Mutating a minibinder against a Bacteroidales PIN domain protein

An arginine on one of the target's helices sits at the center of this site, between acidic side chains of the binder and beside a hydrophobic patch. The target is a PIN domain-containing protein from Bacteroidales, possibly just one domain of it, and the binder has 74 residues. All structures here are computed, and every effect on binding is judged from those models rather than measured.

Target: MENNCVLLDTSFFIRLLNAEDPLHDNAMGYFRYFLQHDFVIKVSTIAIAEYCVKGEADDLPLKNMQIVPFNFDHALRAGKMIAEVYAEKKRRGASITPRAVVPNDTKMFAQADVELDINYYGTADVECKKVYELIKSAEGQLNFNFIDITIPYTQYFGLLDF

Starting binder: SKFRILRRLIRKLEKVLKESKNPKEIKVLKRVIKKLKKVKDPNTIKEMAIDAAWDTVNFPRALDVALEAVKQLR

Modelled complex:
């Protein structure tokens, strides 16, 4: 028996932990759904670092989450992902940055793709969604499903029964 | 047993309440603890623990305590 597993990024926690955020209710819905369905919640060390630019690690309920360190296999996969994105952009005639930068979003997608138990990647970030779409277009297949939390959890998981 | 987990949850939340200096956290914890102490049906304990996590989401120490109970109720 295996539980579903979700990797959540910084943008999810920002929405979850701020009751005044326009996406707070959506984040809370996913959070409750994950708890009710025994999801394993994972958090990247990259996302923790991003959160800690303005927040504190003690804001996050890390004792009950699994922390995913960025490792060598993740680095290799992230490099391949961004190389394919640049090749795809070149085929479309887009300008190419002279020096390659591996965005944090790409690093975390690489973690979710390499870690086979991660079934979902959840985010509230529109720019993250755009990066995901580019990688998906370039790679064709990824080992995780993408959750855009601007879509209510009932719609995403098909829970509109009465 | 599920009641042992519930009593441990209440005890740990009471400790967070006693040590809290945040008026908003204190108000929420008093309400949450009161609701948990009224639970008589073991079949509702898991949902009550999830409700406690929901109600304390903005208070990290209390949230960690509630999430621990939810995990134990699997």
């Amino acid at each position: 028996m295996e539980n579903n597993c979700v990797l959540l990024d910084t943008s999810f926690f920002i929405r979850l932990l701020n009751a005044e955020d326009p996406l707070h209710d959506n984040a809370m819905g996913y959070f409750r759904y994950f708890l009710q369905h025994d999801f394993v919640i994972k958090v990247s060390t990259i996302a923790i670092a991003e959160y800690c630019v303005k927040g504190e690690a003690d804001d996050l309920p890390l004792k009950n989450m699994q922390i995913v360190p960025f490792n060598f296999d993740h680095a290799l996969r992230a490099g391949k992902m961004i190389a394919e994105v640049y090749a795809e952009k070149k085929r479309r005639g887009a300008s190419i940055t002279p020096r390659a930068v591996v965005p944090n979003d790409t690093k975390m997608f690489a973690q979710a793709d390499v870690e086979l138990d991660i079934n979902y990647y959840g985010t509230a970030d529109v720019e993250c969604k755009k990066v995901y779409e580019l990688i998906k277009s370039a790679e064709g297949q990824l080992n995780f499903n993408f959750i855009d939390i601007t879509i209510p959890y009932t719609q995403y998981f098909g829970l509109l029964d009465f | 047993s599920k009641f042992r987990i519930l009593r441990r949850l209440i005890r740990k939340l009471e400790k967070v309440l006693k040590e809290s200096k945040n008026p908003k956290e204190i108000k929420v914890l008093k309400r949450v603890i009161k609701k948990l102490k009224k639970v008589k049906d073991p079949n509702t304990i898991k949902e009550m623990a999830i409700d406690a996590a929901w109600d304390t989401v903005n208070f990290p120490r209390a949230l960690d305590v509630a999430l621990e109970a939810v995990k134990q109720l699997r």

That arginine is the target's R32. At the start, the binder's helix 3 meets it with E47, D51, I50 and W54, while helix 4 lays L63 and L67 against a patch formed by the target's F31, L35 and P61. Each variant is made from the running best and compared with it. Mutations are always in the binder.

1. Bottom line on N58→R: predicted binding is essentially unaffected. The binder's N58 sits in the loop between helices 3 and 4 and only grazes the target's L16, L17, N18 and A19. Arginine reaches further, resting against A19 and hydrogen bonding to the target's H24. Those gains may be offset by the cost of ordering a long, flexible side chain. The starting design stays the running best.

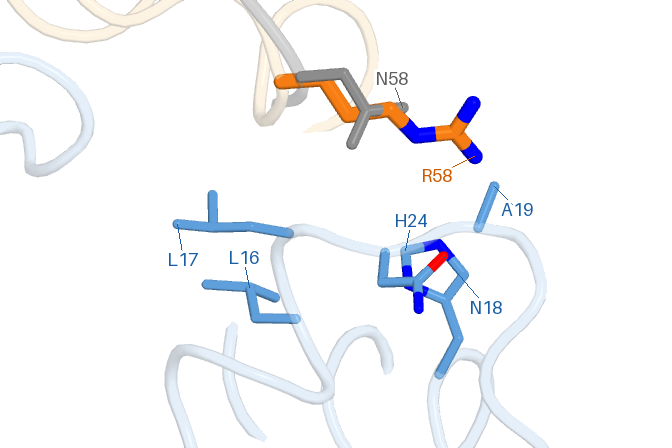
N58→R near the target's L16 to A19 and H24, with the old side chain in gray, the new one in orange and target residues in blue. In every panel, a dashed line is a polar contact in that particular model; the text goes by what most predictions agree on, which may be fewer bonds.

2. Introducing V70→F into the binder lowers its predicted affinity. The valine, on helix 4, makes only glancing contact with the target's L35. With phenylalanine the complex cannot be modelled reliably, so there are no new contacts to read. The ring may be too bulky for this spot, and it is dropped.

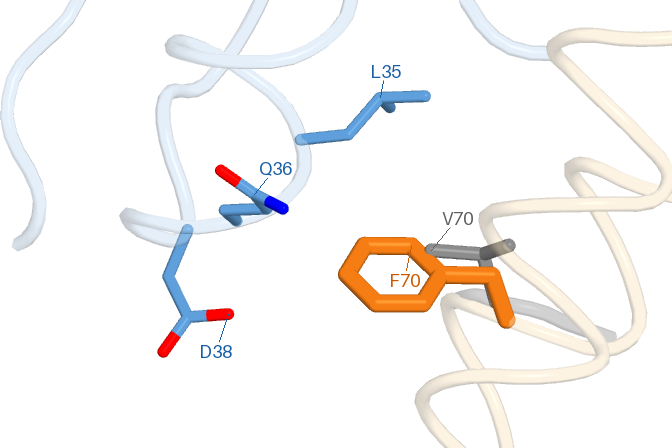
V70→F beside the target's L35, Q36 and D38.

3. The K46→R variant is predicted to bind the target much worse. K46, on helix 3, forms a salt bridge with the target's D38, and the arginine version yields no trustworthy placement of the binder. Both residues are positive, so the lysine's size or geometry presumably matters as well as its charge. K46 stays.

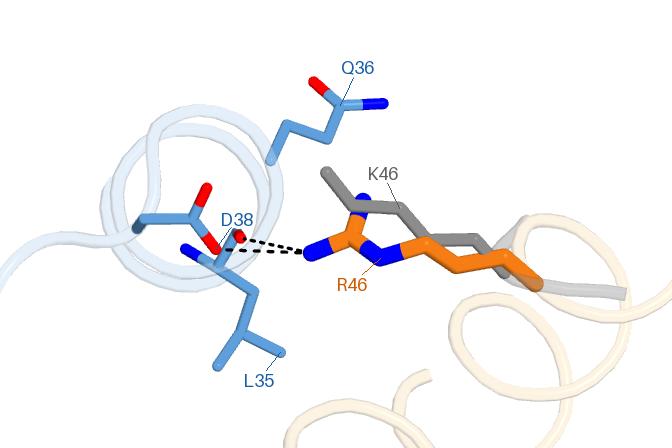
K46→R with the target's L35, Q36 and D38.

4. Bottom line on K71→Q: improved binding in the model. K71, on helix 4, just brushes the target's N64, and glutamine makes no consistent contact at all. The visible gain is next door, where the binder's V70 now packs against the target's L35. The effect looks indirect, perhaps a small settling of the helix once the charge is gone. This becomes the running best.

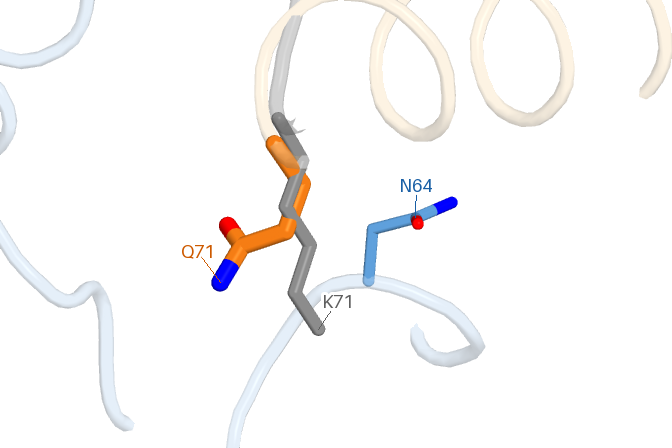
K71→Q near the target's N64.

5. Introducing L67→W leaves the predicted affinity about where it is. L67, on helix 4, lies against the target's F31, L35, P61 and N64. Tryptophan keeps these contacts and extends to I41 and M65, while the binder's Q71 gains a hydrogen bond to the backbone of the target's N64. There is evidently room for a big hydrophobic group, but the extra contact brings no clear benefit, so leucine stays.

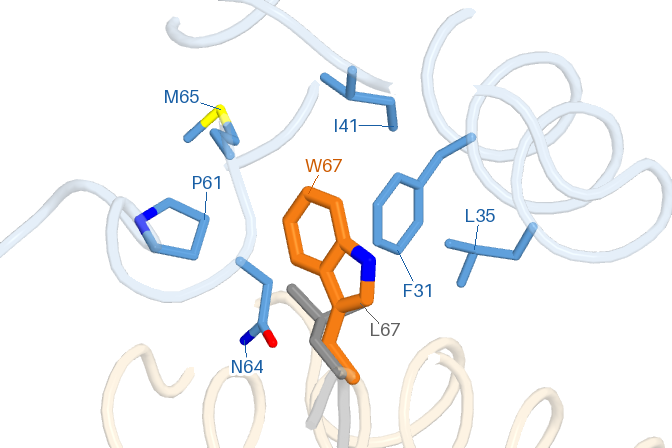
L67→W among the target's F31, L35, I41, P61, N64 and M65.

6. The E68→Q variant probably binds worse, going by the prediction. This helix 4 residue hydrogen bonds to the target's N64 through its backbone, and that bond survives. The losses are further along the binder: V70 comes off the target's L35, and R74 loses its hydrogen bond to the backbone of the target's F39. The local contacts don't explain why. E68 is retained.

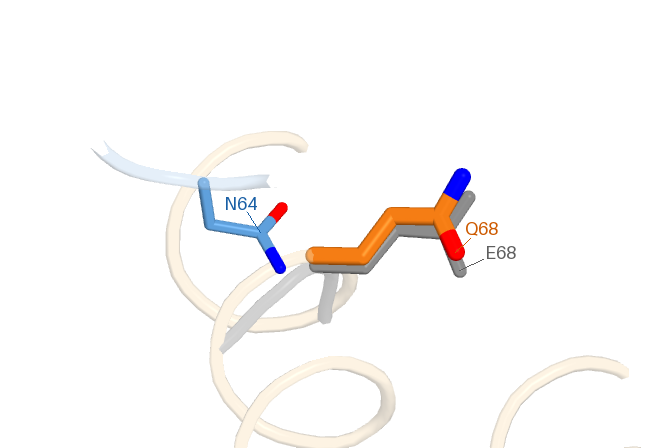
E68→Q next to the target's N64.

7. Bottom line on E47→Q: much poorer predicted binding. On helix 3, E47 makes a salt bridge with the target's R32 and a hydrogen bond to its Q36. Glutamine is nearly the same shape but neutral, and it hardly reaches either. The binder's I50 also loses contact with R32, and its V70 with the target's L35. Such a close substitution points to the negative charge as the essential feature, and the glutamate stays.

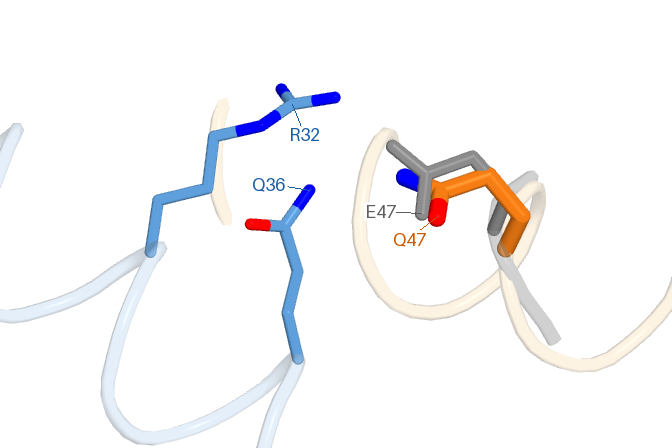
E47→Q facing the target's R32 and Q36.

8. Introducing D51→S sharply lowers the computed affinity. D51, one turn along helix 3 from E47, is the other salt bridge partner of the target's R32. Serine is short and uncharged and keeps only a marginal contact, and the binder's V70 again leaves the target's L35. It appears that E47 alone cannot satisfy the arginine. The mutation is discarded.

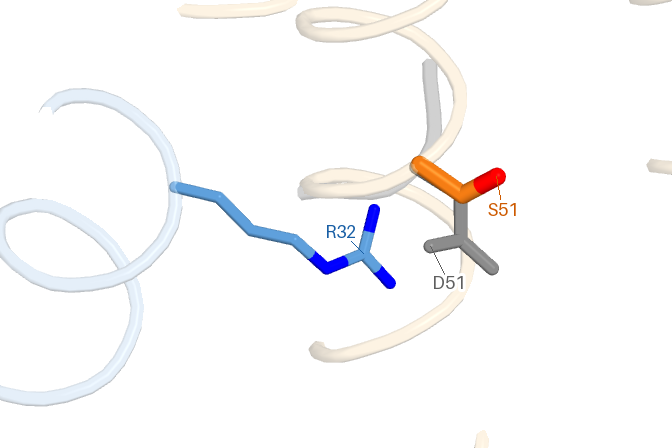
D51→S facing the target's R32.

9. The L67→N variant is expected to bind far worse. Leucine covers the target's F31, L35, P61 and N64, whereas with asparagine no dependable complex emerges. Asparagine is close to leucine in size, so the likely problem is placing a polar amide against a mostly greasy surface. L67 stays.

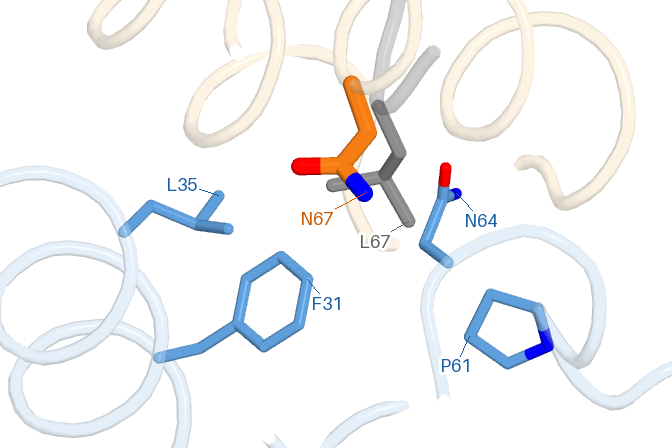
L67→N against the target's F31, L35, P61 and N64.

10. Bottom line on V57→M: a large drop in modelled binding. In the running best, this loop valine rests on the target's L16 and M28. Methionine keeps both and also reaches F31, but the binder's L63 loses its own contact with F31, and R74 loses its bond to the target's F39 backbone. The longer side chain may compete with L63 and nudge helix 4 out of place. Valine is kept.

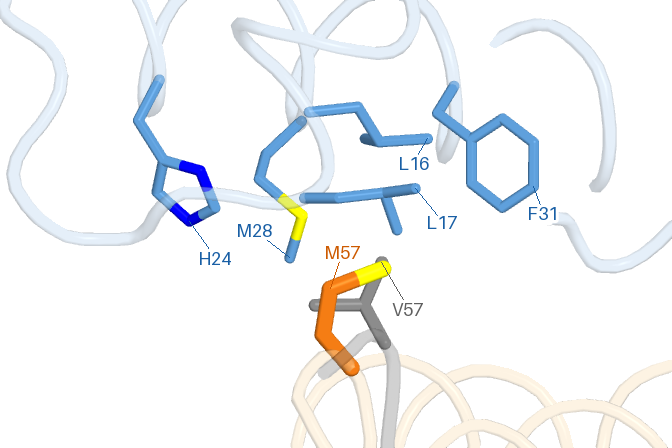
V57→M with the target's L16, L17, H24, M28 and F31.

11. Introducing L67→S greatly reduces the predicted affinity. As with asparagine, the model finds no reliable arrangement once the leucine is gone from the target's F31, L35, P61 and N64. With tryptophan tolerated and both polar residues failing, the position seems to need a sizeable hydrophobic side chain more than an exact shape. The running best is unchanged.

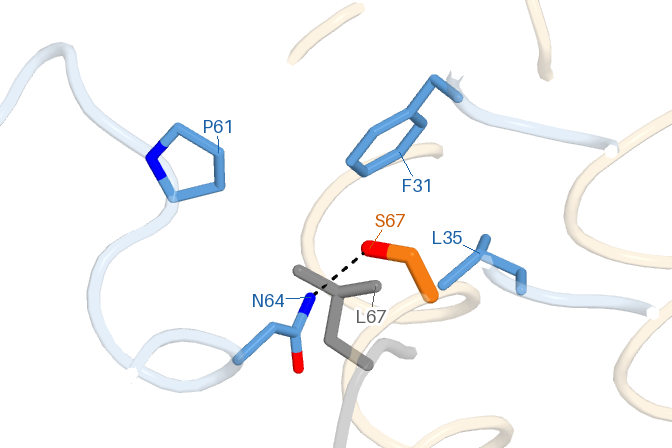
L67→S against the target's F31, L35, P61 and N64.

12. The R74→K variant probably binds worse, according to the model. R74, the binder's last residue, lies against the target's D38 and hydrogen bonds to the backbone of D38 and F39. Lysine only skims the target's N3 and D38, and the binder's L67 and V70 lose contact with the target's F31 and L35, respectively. Arginine's broad guanidinium group may pin this end of the binder in a way a lone amine cannot. R74 stays.

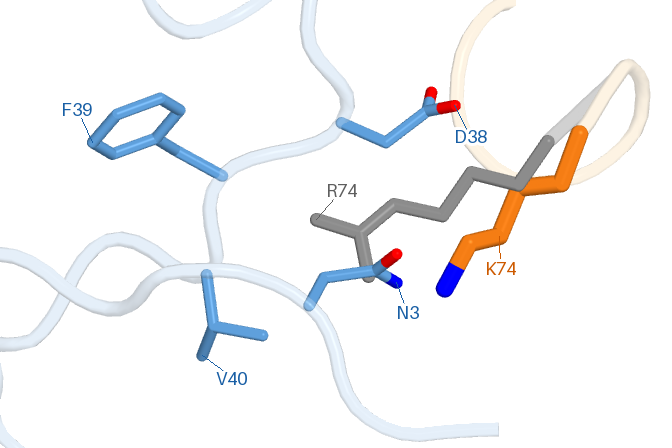
R74→K near the target's N3, D38, F39 and V40.

13. Bottom line on N58→D: much weaker predicted binding. The loop asparagine has only faint contact with the target's L16 to A19, yet aspartate leaves the binder without a credible docked position. Since arginine is tolerated here, negative charge is a plausible culprit, possibly because the target's sequence continues with the acidic E20 and D21. N58 is kept.

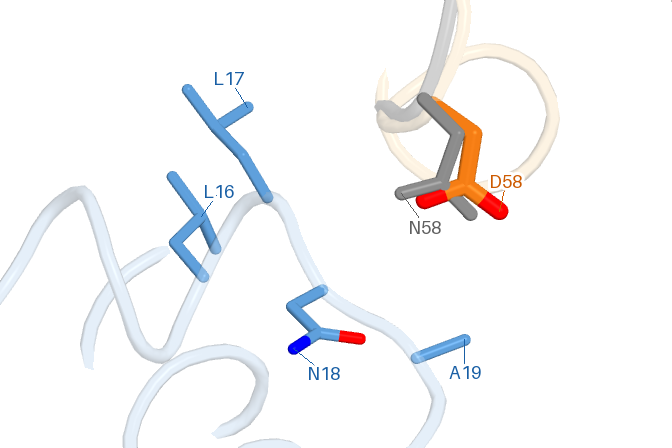
N58→D near the target's L16, L17, N18 and A19.

14. Introducing D51→Y lowers the expected affinity by a wide margin. Tyrosine packs against the target's R32 and hydrogen bonds to it, but the salt bridge is gone. The binder's Q71 gains a bond to the target's N64 backbone, while I50 loses the target's R32 and R74 loses its F39 backbone. Together with the serine result, this suggests that neutral contacts cannot replace the charge. D51 stays.

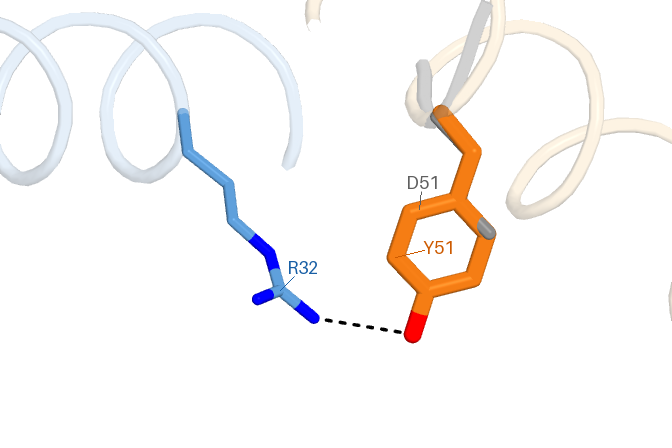
D51→Y facing the target's R32.

15. The P60→T variant is predicted to bind the target better. P60, near the start of helix 4, touches only the target's D59. Threonine keeps that contact, hydrogen bonds to the D59 backbone and also packs against the target's L60 and P61. Proline cannot donate a hydrogen bond and threonine can, which probably helps it engage this loop. The running best now carries K71→Q + P60→T.

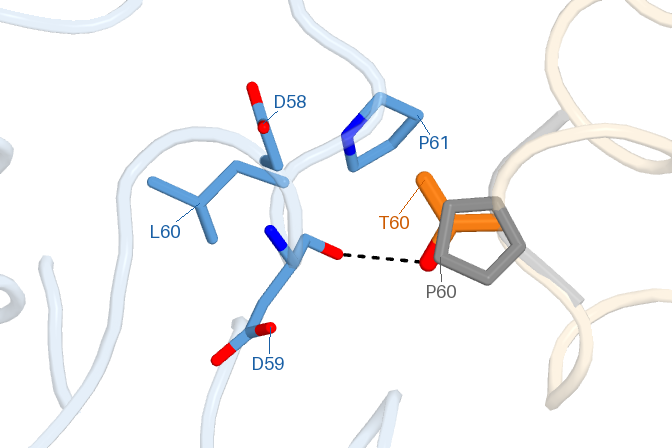
P60→T beside the target's D58, D59, L60 and P61.

16. Bottom line on W54→M: greatly improved binding in the model. W54, on helix 3, lies on the target's M28 and R32. Methionine holds both and reaches F31 too. A slim, flexible chain can probably follow this surface more closely than a rigid indole. The same new contact with F31 accompanies the loss seen for V57→M, so where it comes from seems to matter. M54 joins the running best.

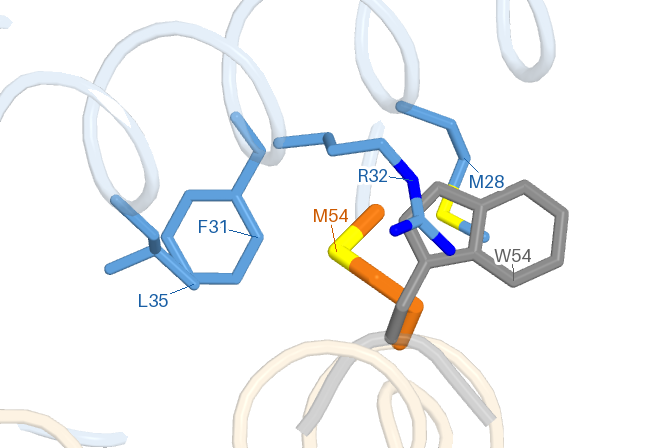
W54→M among the target's M28, F31, R32 and L35.

17. Introducing V70→I keeps the predicted affinity about level. Valine on helix 4 packs against the target's L35, while isoleucine, though larger, makes only slight contact with it. This contact is therefore probably a modest contributor on its own. Neither larger residue tried here helps, and V70 stays.

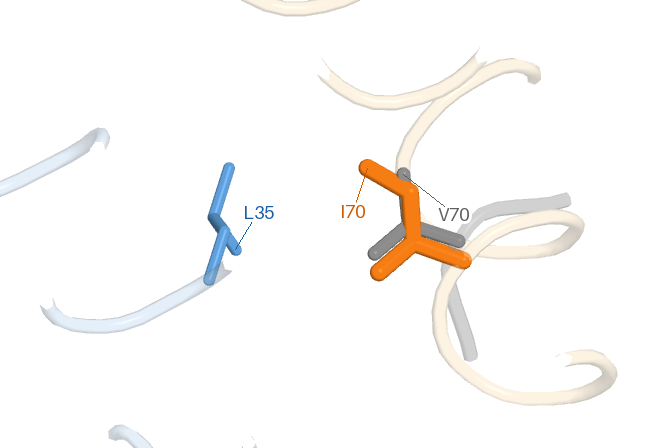
V70→I beside the target's L35.

18. The E68→R variant is expected to bind about equally well. In the current running best, E68 on helix 4 is only just in touch with the target's N64, and the same goes for arginine. A tolerated charge reversal argues against lost negative charge as a simple explanation for E68→Q, although the background has changed since then. E68 is kept.

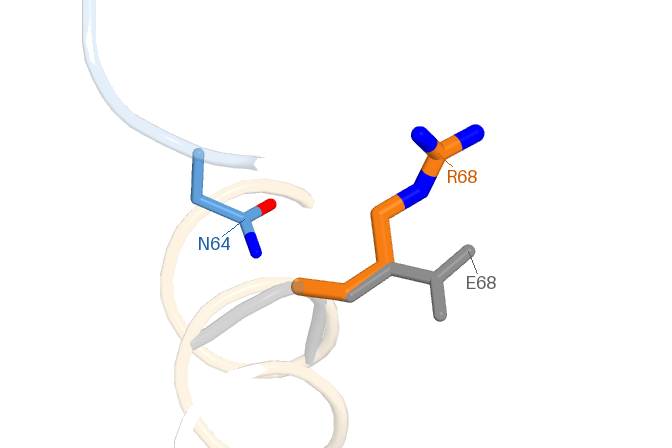
E68→R next to the target's N64.

The best design overall carries W54→M + P60→T + K71→Q. It is predicted to bind far better than the start, and its interface is modelled with confidence.

Final binder: SKFRILRRLIRKLEKVLKESKNPKEIKVLKRVIKKLKKVKDPNTIKEMAIDAAMDTVNFTRALDVALEAVQQLR

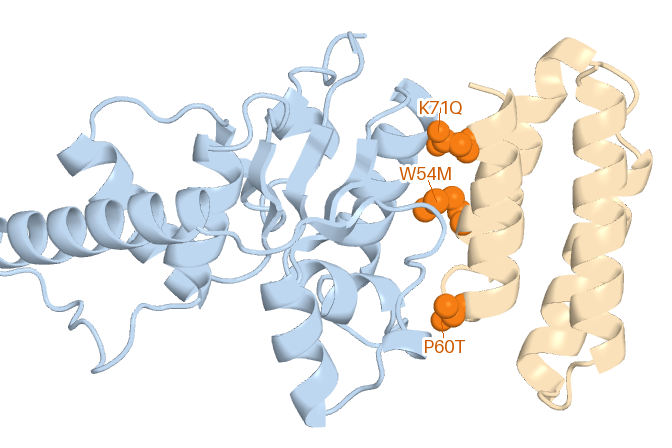
The final complex, with the target in pale blue, the binder in pale orange and the side chains that differ from the start as orange spheres.

For this target, the predictions favor acidic residues at binder positions 47 and 51, both paired with the target's R32. Every neutral replacement tried there costs heavily. Near the target's D38 they favor lysine at 46 and arginine at 74, and exchanging one basic residue for the other hurts in both places.

On the hydrophobic surface formed by the target's L16, M28, F31 and L35, the models prefer methionine to tryptophan at binder position 54, a compact valine at 57, leucine or tryptophan at 67 and a small branched residue at 70. The binder's I50, L63 and D64 also contact the target, but are not varied here. At the edges, threonine at 60 suits the target's D59 to P61 loop, and glutamine does better than lysine at 71.

The predictions argue against small polar residues at binder position 67, methionine at 57, phenylalanine at 70, aspartate at 58 and, for unclear reasons, glutamine at 68. They give no reward for extra contacts as such: the helpful mutations leave the salt bridges intact and appear to refine the fit around them.